The target is a sulfurtransferase: MSKSITIEGREIPLDKEGYLRNLDDWSPAVAEYMATSEDIDLTEAHWEVLRLLQDFYRQFELSPAMRPLVKYVGQQLGADKGRSIYLMQLFPPSPARVASKIAGLPKPTNCL

The starting nanobody, numbered sequentially rather than by an antibody scheme: QVQLVESGGGLVQPGGSLRLSCAASGFTINYMGMAWFRQAPGKEREGVSWLLFDGSRATYVDSVKDRFTISRHNANNTVYLQMNMLKPEDTAIYYCAATKYLWFAKDESEYNYWGQGTQVTVSS

Folding the sequences together gives this model.
Amino acid sequence: MSKSITIEGREIPLDKEGYLRNLDDWSPAVAEYMATSEDIDLTEAHWEVLRLLQDFYRQFELSPAMRPLVKYVGQQLGADKGRSIYLMQLFPPSPARVASKIAGLPKPTNCL
Amino acid sequence: QVQLVESGGGLVQPGGSLRLSCAASGFTINYMGMAWFRQAPGKEREGVSWLLFDGSRATYVDSVKDRFTISRHNANNTVYLQMNMLKPEDTAIYYCAATKYLWFAKDESEYNYWGQGTQVTVSS
């Protein structure tokens, strides 16, 4: 309960690992904060992957682990982007964990 | 304070054109999906047009397809609806809405911010 951030005048509680405690608190401004805390400058390539994570969560009610994430990105954006190295370049050092955090989703289960 | 404010409504003859504007303040629309909804007298509110957060996808309800165009101008924090070839059945209060989520939301329950609406009246 000790962590919170202020985004656009709202106090937003975080868990001790920096994830949102309430997913409804997410906004693009929260994503920018989360990305900055991970030393990532969000580009168009990042935002399209973040959309896919939220779309995945909306359908399945879970954050994807690395292998399902790679597969889903490949299905939606093409094989050239559906690669572990592509996602690692966007969301180091752990793409499924880092991208889920930035997308305002819960920590992936059984993921690193 | 977060606000969406529509403008550009009014009275127009059938076949005429109007351009609605939706100005956002207190937040940026850069990474938000935007939509226009409308409510005609005695009817349920219906979606008119939807625009993905990055502008890469836009859709329209069939009754306005090829007549209406949604666009975003992120530098001015504004979304537009260009309405051409207006018909009496287009008479409604038009609402601008924004979703904070990145997926392509079509349902009004998925929209988090709403304007007060602007009246469009098309009468012969």
């Amino acid at each position: 309960m000790s962590k919170s951030i202020t985004i656009e005048g709202r106090e937003i509680p975080l868990d001790k690992e920096g994830y949102l405690r309430n997913l409804d608190d997410w906004s693009p401004a929260v994503a920018e904060y989360m990305a900055t805390s991970e030393d990532i400058d969000l580009t168009e390539a990042h935002w399209e992957v973040l959309r896919l994570l939220q779309d995945f969560y909306r359908q399945f009610e879970l954050s994807p682990a690395m292998r399902p994430l790679v597969k889903y990105v490949g299905q939606q954006l093409g094989a050239d982007k559906g690669r572990s190295i592509y996602l690692m370049q966007l969301f180091p050092p752990s793409p499924a964990r880092v991208a889920s955090k930035i997308a305002g989703l819960p920590k992936p289960t059984n993921c690193l | 304070q977060v606000q969406l404010v529509e403008s550009g409504g009014g009275l127009v003859q059938p076949g005429g054109s109007l351009r609605l504007s939706c100005a956002a303040s207190g937040f940026t629309i850069n990474y938000m999906g935007m939509a226009w909804f409308r409510q005609a007298p005695g009817k349920e509110r219906e979606g008119v047009s939807w625009l993905l957060f990055d502008g890469s996808r836009a859709t329209y309800v069939d009754s306005v397809k090829d007549r209406f165009t949604i666009s975003r101008h992120n530098a001015n924090n504004t979304v537009y609806l260009q309405m051409n070839m207006l018909k009496p059945e287009d008479t409604a209060i038009y609402y601008c809405a924004a979703t904070k989520y990145l997926w392509f939301a079509k349902d009004e329950s998925e929209y988090n911010y709403w304007g007060q609406g602007t009246q469009v009246t098309v009468s012969s």

None of these binders was made or tested, so all structures and binding effects are computed predictions.

## Mutant 1: Y31W

Binder Y31, in CDR1, rests against target P28 and W47. With tryptophan there, the design ranks lower, and the starting sequence remains the current lead. W31 keeps both partners, but binder M32 loses touch with target P28, so the larger ring may crowd its neighbour.

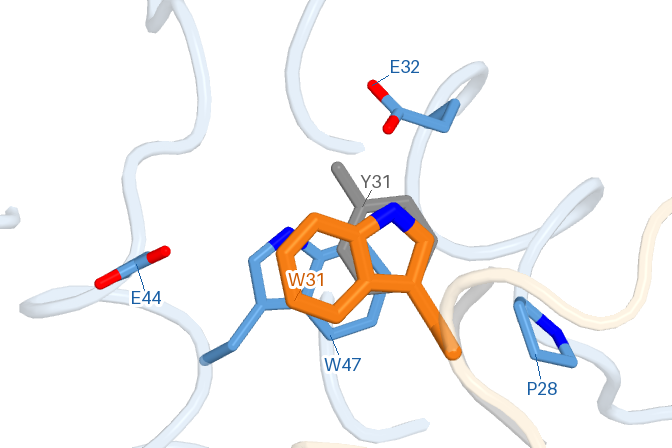
Y31W near target P28, E32, E44 and W47, with the old side chain gray, the new one orange and target residues blue. Throughout, dashed lines are the polar contacts of just the one model drawn; only those that persist from model to model count as bonds in the text.

## Mutant 2: Y101W

In CDR3, Y101 hydrogen-bonds to target D24 and leans on W26. The swap is predicted to strengthen binding, making this the current lead. W101 gives up the hydrogen bond but lies against both residues, which suggests that broad contact is worth more here than the polar link.

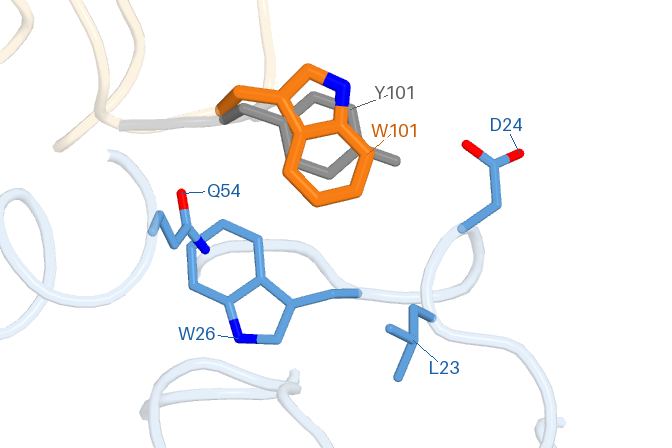
Y101W beside target L23, D24, W26 and Q54.

## Mutant 3: G26K and K100Y

Binder G26 in CDR1 only grazes target E8. K100 in CDR3 hydrogen-bonds to the backbone of target D24 and W26 and also rests on W26. This mutant ranks far lower and cannot be placed reliably on the target. Tyrosine probably cannot reproduce lysine's backbone bonds, though either swap could be responsible.

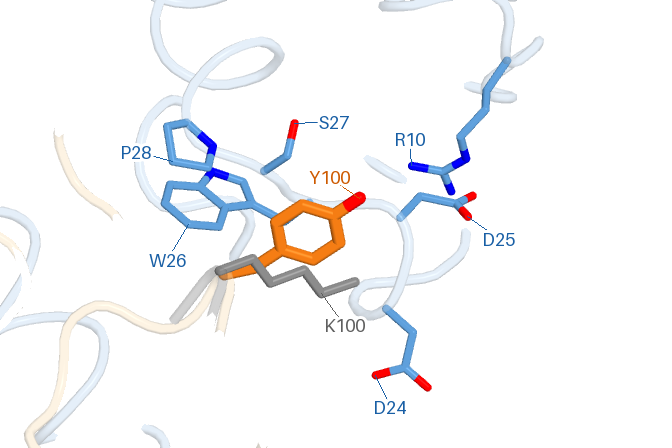
K100Y near target D24, D25, W26 and S27.

## Mutant 4: G26R and K100M

The glycine near target E8 now becomes arginine, and the backbone-bonding lysine becomes methionine. The modelled interface deteriorates sharply. R26 finds no lasting partner, while M100 touches target D24 without the hydrogen bonds. Methionine lacks lysine's charged amine, a plausible cause, although G26R may contribute.

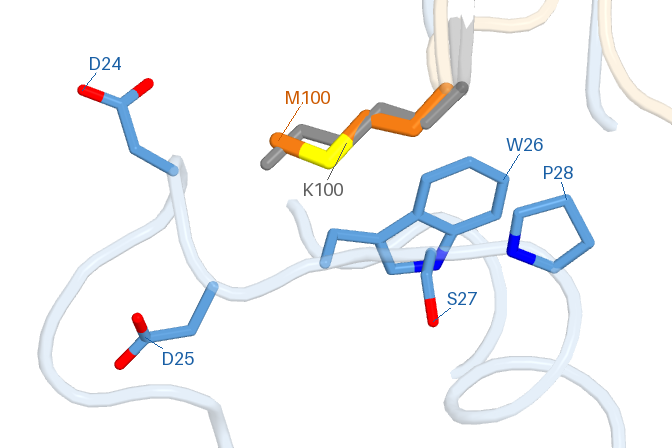
K100M alongside target D24 through P28.

## Mutant 5: F27W and L102Y

F27 in CDR1 brushes target E8. L102 in CDR3 nestles among target W26, W47, L50, R51 and Q54, with its backbone hydrogen-bonded to Q54. Together the swaps are predicted to weaken binding greatly. No dependable binding mode emerges. Tyrosine may be too bulky for leucine's pocket, but its effect is not isolated.

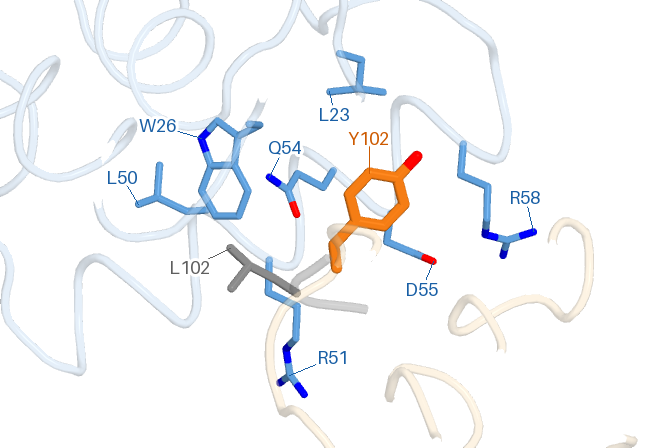
L102Y among target W26, L50, R51 and Q54.

## Mutant 6: M34L and F53Y

M34 in CDR1 has no stable contact with the target, while F53 in CDR2 lies against target W47 and R51. The pair ranks higher, and both swaps join Y101W in the current lead.

L34 stays off the target, Y53 keeps the same partners, and binder K100 loses its bond to the backbone of target W26. These contacts do not explain the gain, and neither swap can be credited alone.

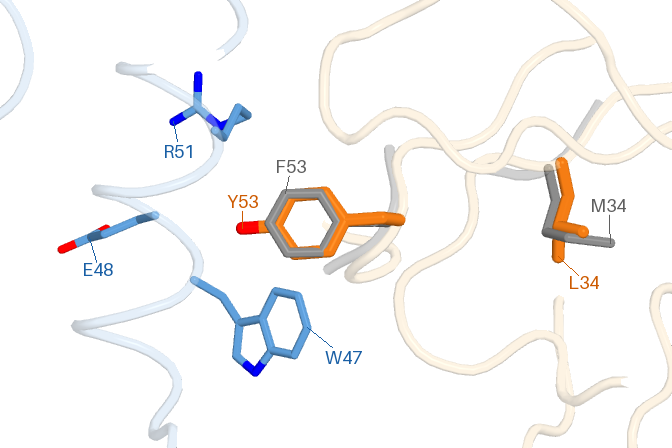
F53Y and M34L, shown with target W47, E48 and R51.

## Mutant 7: Y31M and W103E

Binder Y31 covers target P28 and W47, and W103 in CDR3 lies along target Q54 and R58. Replacing both gives a design that ranks much lower, with no trustworthy placement. Glutamate could in principle pair with R58, but losing two aromatic surfaces probably outweighs any such attraction.

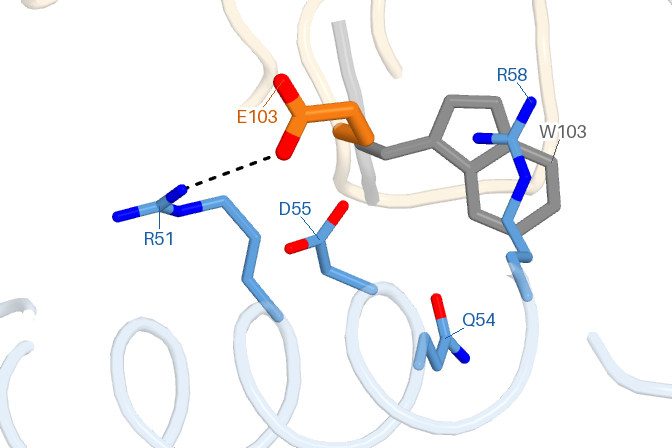
W103E near target R51, Q54, D55 and R58.

## Mutant 8: W101G

This swap removes the binder side chain that sits on target D24 and W26. Predicted binding weakens greatly, and the nanobody's position becomes uncertain. As a lone swap, it shows that position 101 matters. Glycine likely costs contact surface and also loosens CDR3.

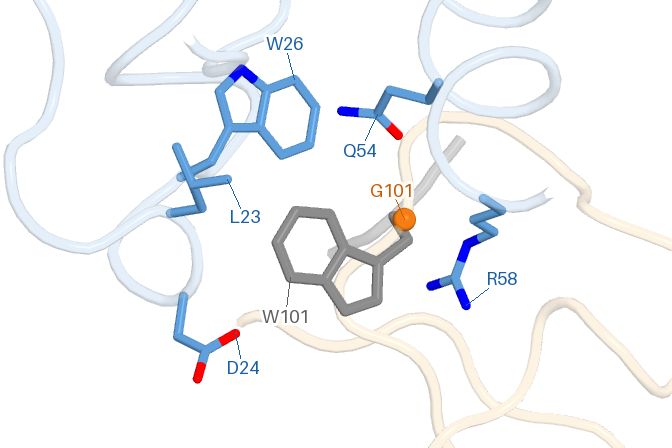
W101G with target L23, D24, W26, Q54 and R58.

## Mutant 9: T28S and W101G

T28 in CDR1, which skims target E8, becomes serine, while glycine again replaces the ring over target D24 and W26. The mutant ranks far below the current lead and has no reliable pose. W101G alone does the same, and T28S offers no apparent rescue.

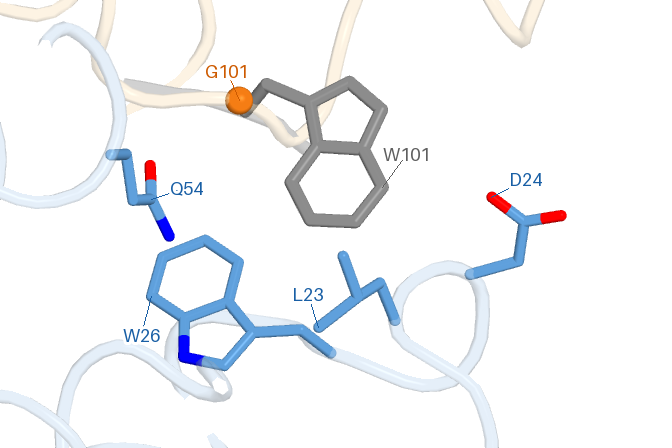
W101G beside target L23, D24, W26 and Q54.

## Mutant 10: F27Y and Y31A

Both swaps fall in CDR1, where F27 just reaches target E8 and Y31 contacts target P28 and W47. The modelled interface deteriorates badly.

Y27 now rests on target E8 and A29, and binder K100 regains its bond to the target W26 backbone. A31, however, reaches only P28. Losing the ring against W47 seems to cost more than the additions return.

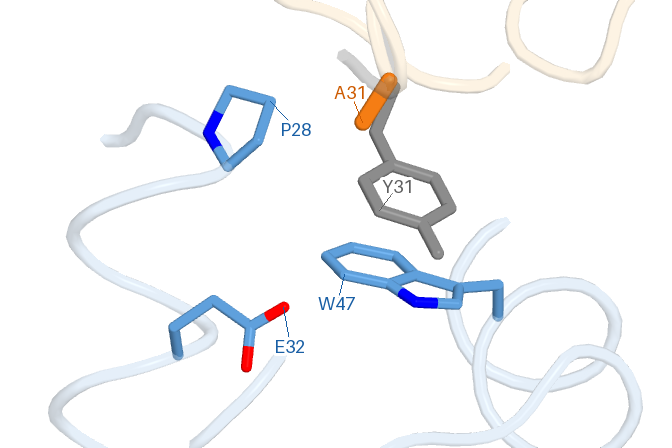
Y31A facing target P28, E32 and W47.

## Mutant 11: L102Y and W103I

Binder L102 fills the pocket around target W26, W47 and L50, and its neighbour W103 covers target Q54 and R58. The double swap ranks far lower, leaving no credible pose to inspect. Both mutants carrying L102Y fare poorly, which fits a tight pocket, but each includes a second swap.

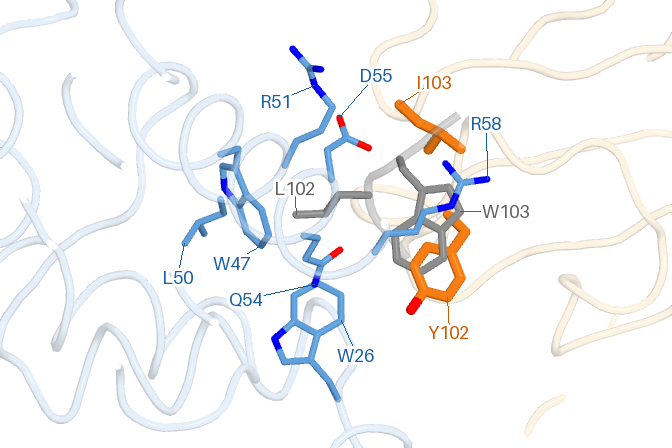
L102Y and W103I overlaid on the current lead's pose, near target W26, W47, Q54 and R58.

## Mutant 12: N30E and E110D

N30 in CDR1 has marginal contact with target P28, and E110 in CDR3 forms a salt bridge with target R58. The ranking is essentially unchanged, so neither swap is kept. E30 remains peripheral, and the shorter D110 loses the bridge. That bridge may contribute little, unless N30E offsets its loss.

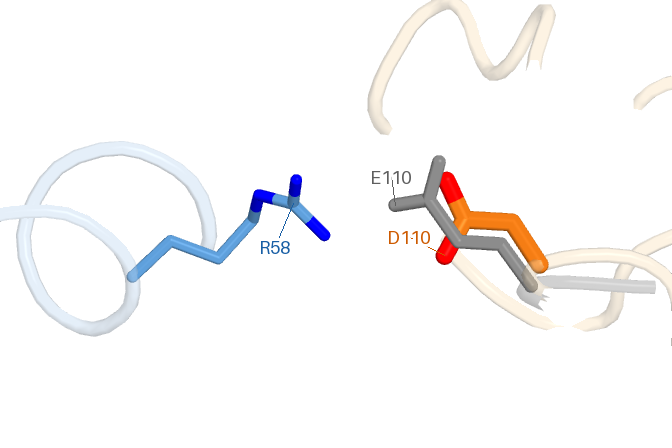
E110D and target R58.

## Mutant 13: Y53R

Binder Y53 sits against target W47 and R51. Arginine here is predicted to weaken binding severely, and no well-defined complex results. Phenylalanine and tyrosine both fit this spot, so the likely problems are the missing aromatic ring and a positive charge next to R51.

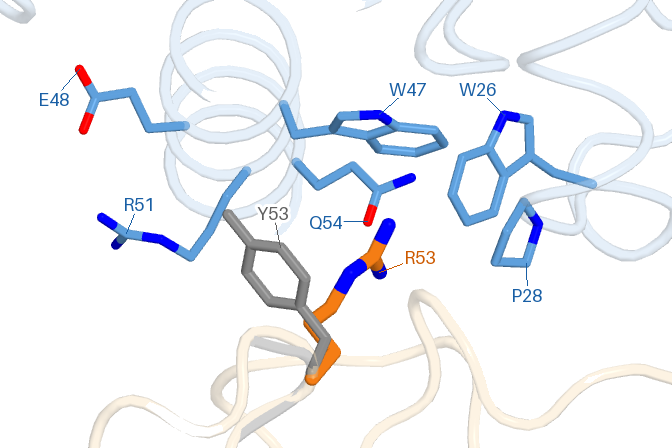
Y53R overlaid on the current lead's pose, near target W47, E48 and R51.

## Mutant 14: Y31E and Y53F

Binder Y31, on target P28 and W47, turns acidic, while Y53, on target W47 and R51, reverts to phenylalanine. The result ranks much lower.

Both positions keep their partners, and binder K100 recovers its bond to the target W26 backbone, but E31 lies close to target E32. Repulsion between the glutamates is a likely cause, though the reversion may add to the loss.

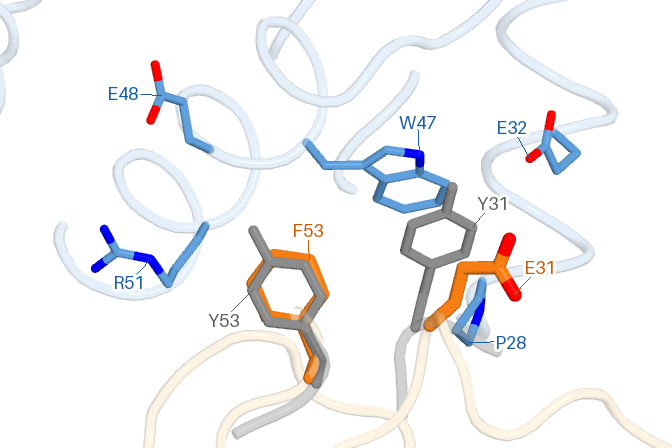
Y31E and Y53F with target P28, E32, W47, E48 and R51.

## Mutant 15: Y31L and L102Q

Leucine replaces the binder ring on target P28 and W47, and glutamine replaces the leucine enclosed by target W26, W47, L50, R51 and Q54. Predicted binding falls steeply, with no convincing placement. Burying a polar amide in a largely hydrophobic pocket is probably costly, and Y31L may hurt too.

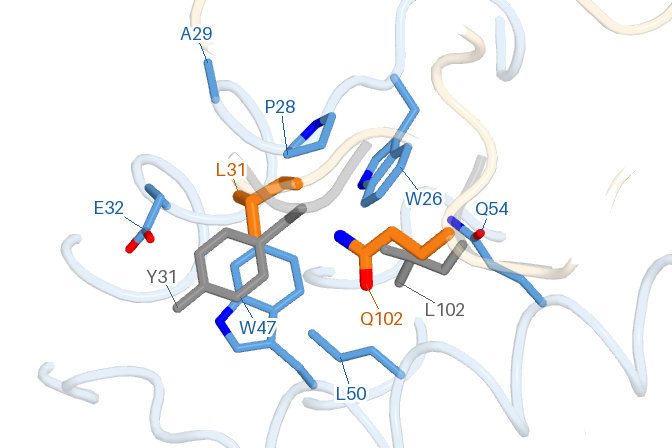
L102Q and Y31L overlaid on the current lead's pose, near target W26, P28, W47 and L50.

## Mutant 16: I29L and L52D

Neither I29 in CDR1 nor L52 in CDR2 holds a consistent target contact in the current lead, although L52 touches target R51 in the starting design. The modelled interface improves, and both swaps are kept.

L29 still has no lasting partner, while D52 forms a salt bridge with R51. That charge pair is the likeliest explanation, but an effect of I29L on loop shape cannot be excluded.

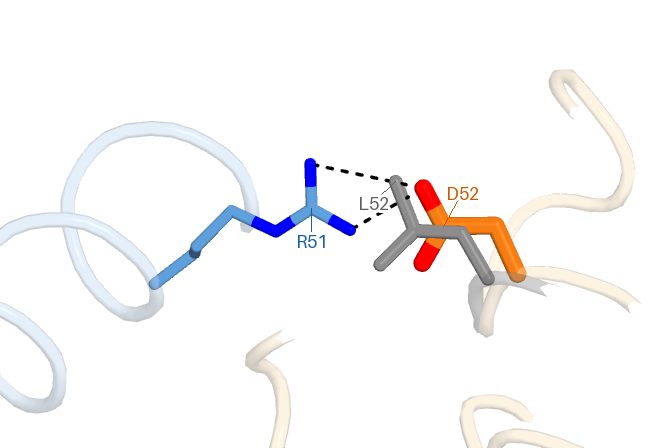
L52D and target R51.

## The resulting design

The best design carries I29L, M34L, L52D, F53Y and Y101W. It ranks far higher than the start and has a confidently predicted interface.

Its sequence is: QVQLVESGGGLVQPGGSLRLSCAASGFTLNYMGLAWFRQAPGKEREGVSWLDYDGSRATYVDSVKDRFTISRHNANNTVYLQMNMLKPEDTAIYYCAATKWLWFAKDESEYNYWGQGTQVTVSS

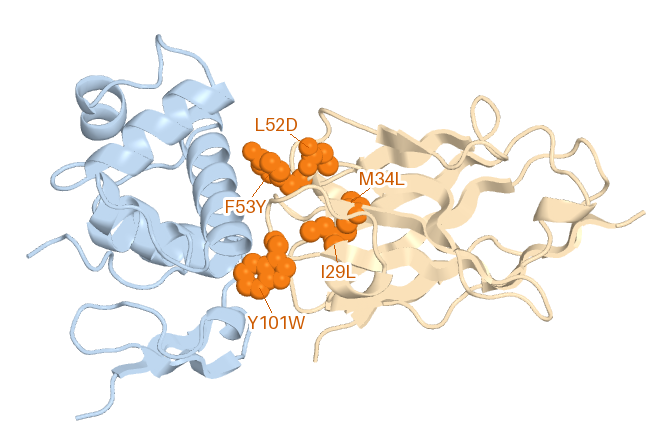
The whole final complex, with the target pale blue, the binder pale orange and side chains that differ from the start as orange spheres.

## What this target wants

The predictions favor a hydrophobic CDR3 core: leucine at 102 in the pocket around target W26, W47 and L50, flanked by W101 on target D24 and W26 and by W103 on target Q54 and R58. They also favor lysine at 100, which in the final model bonds to both the backbone and the carboxylate of target D24.

Around target W47, the preferred binder residues are tyrosines at 31 and 53, with aspartate at 52 to pair with target R51. Binder E110's salt bridge looks less important, and binder D54 sits near like-charged target E44, a possible weak spot left unexplored.

Single swaps argue against tryptophan at 31, arginine at 53 and glycine at 101. Less directly, paired swaps suggest avoiding nonaromatic residues at 31 and 103, particularly an acid near target E32, along with uncharged residues at 100 and bulky or polar ones at 102.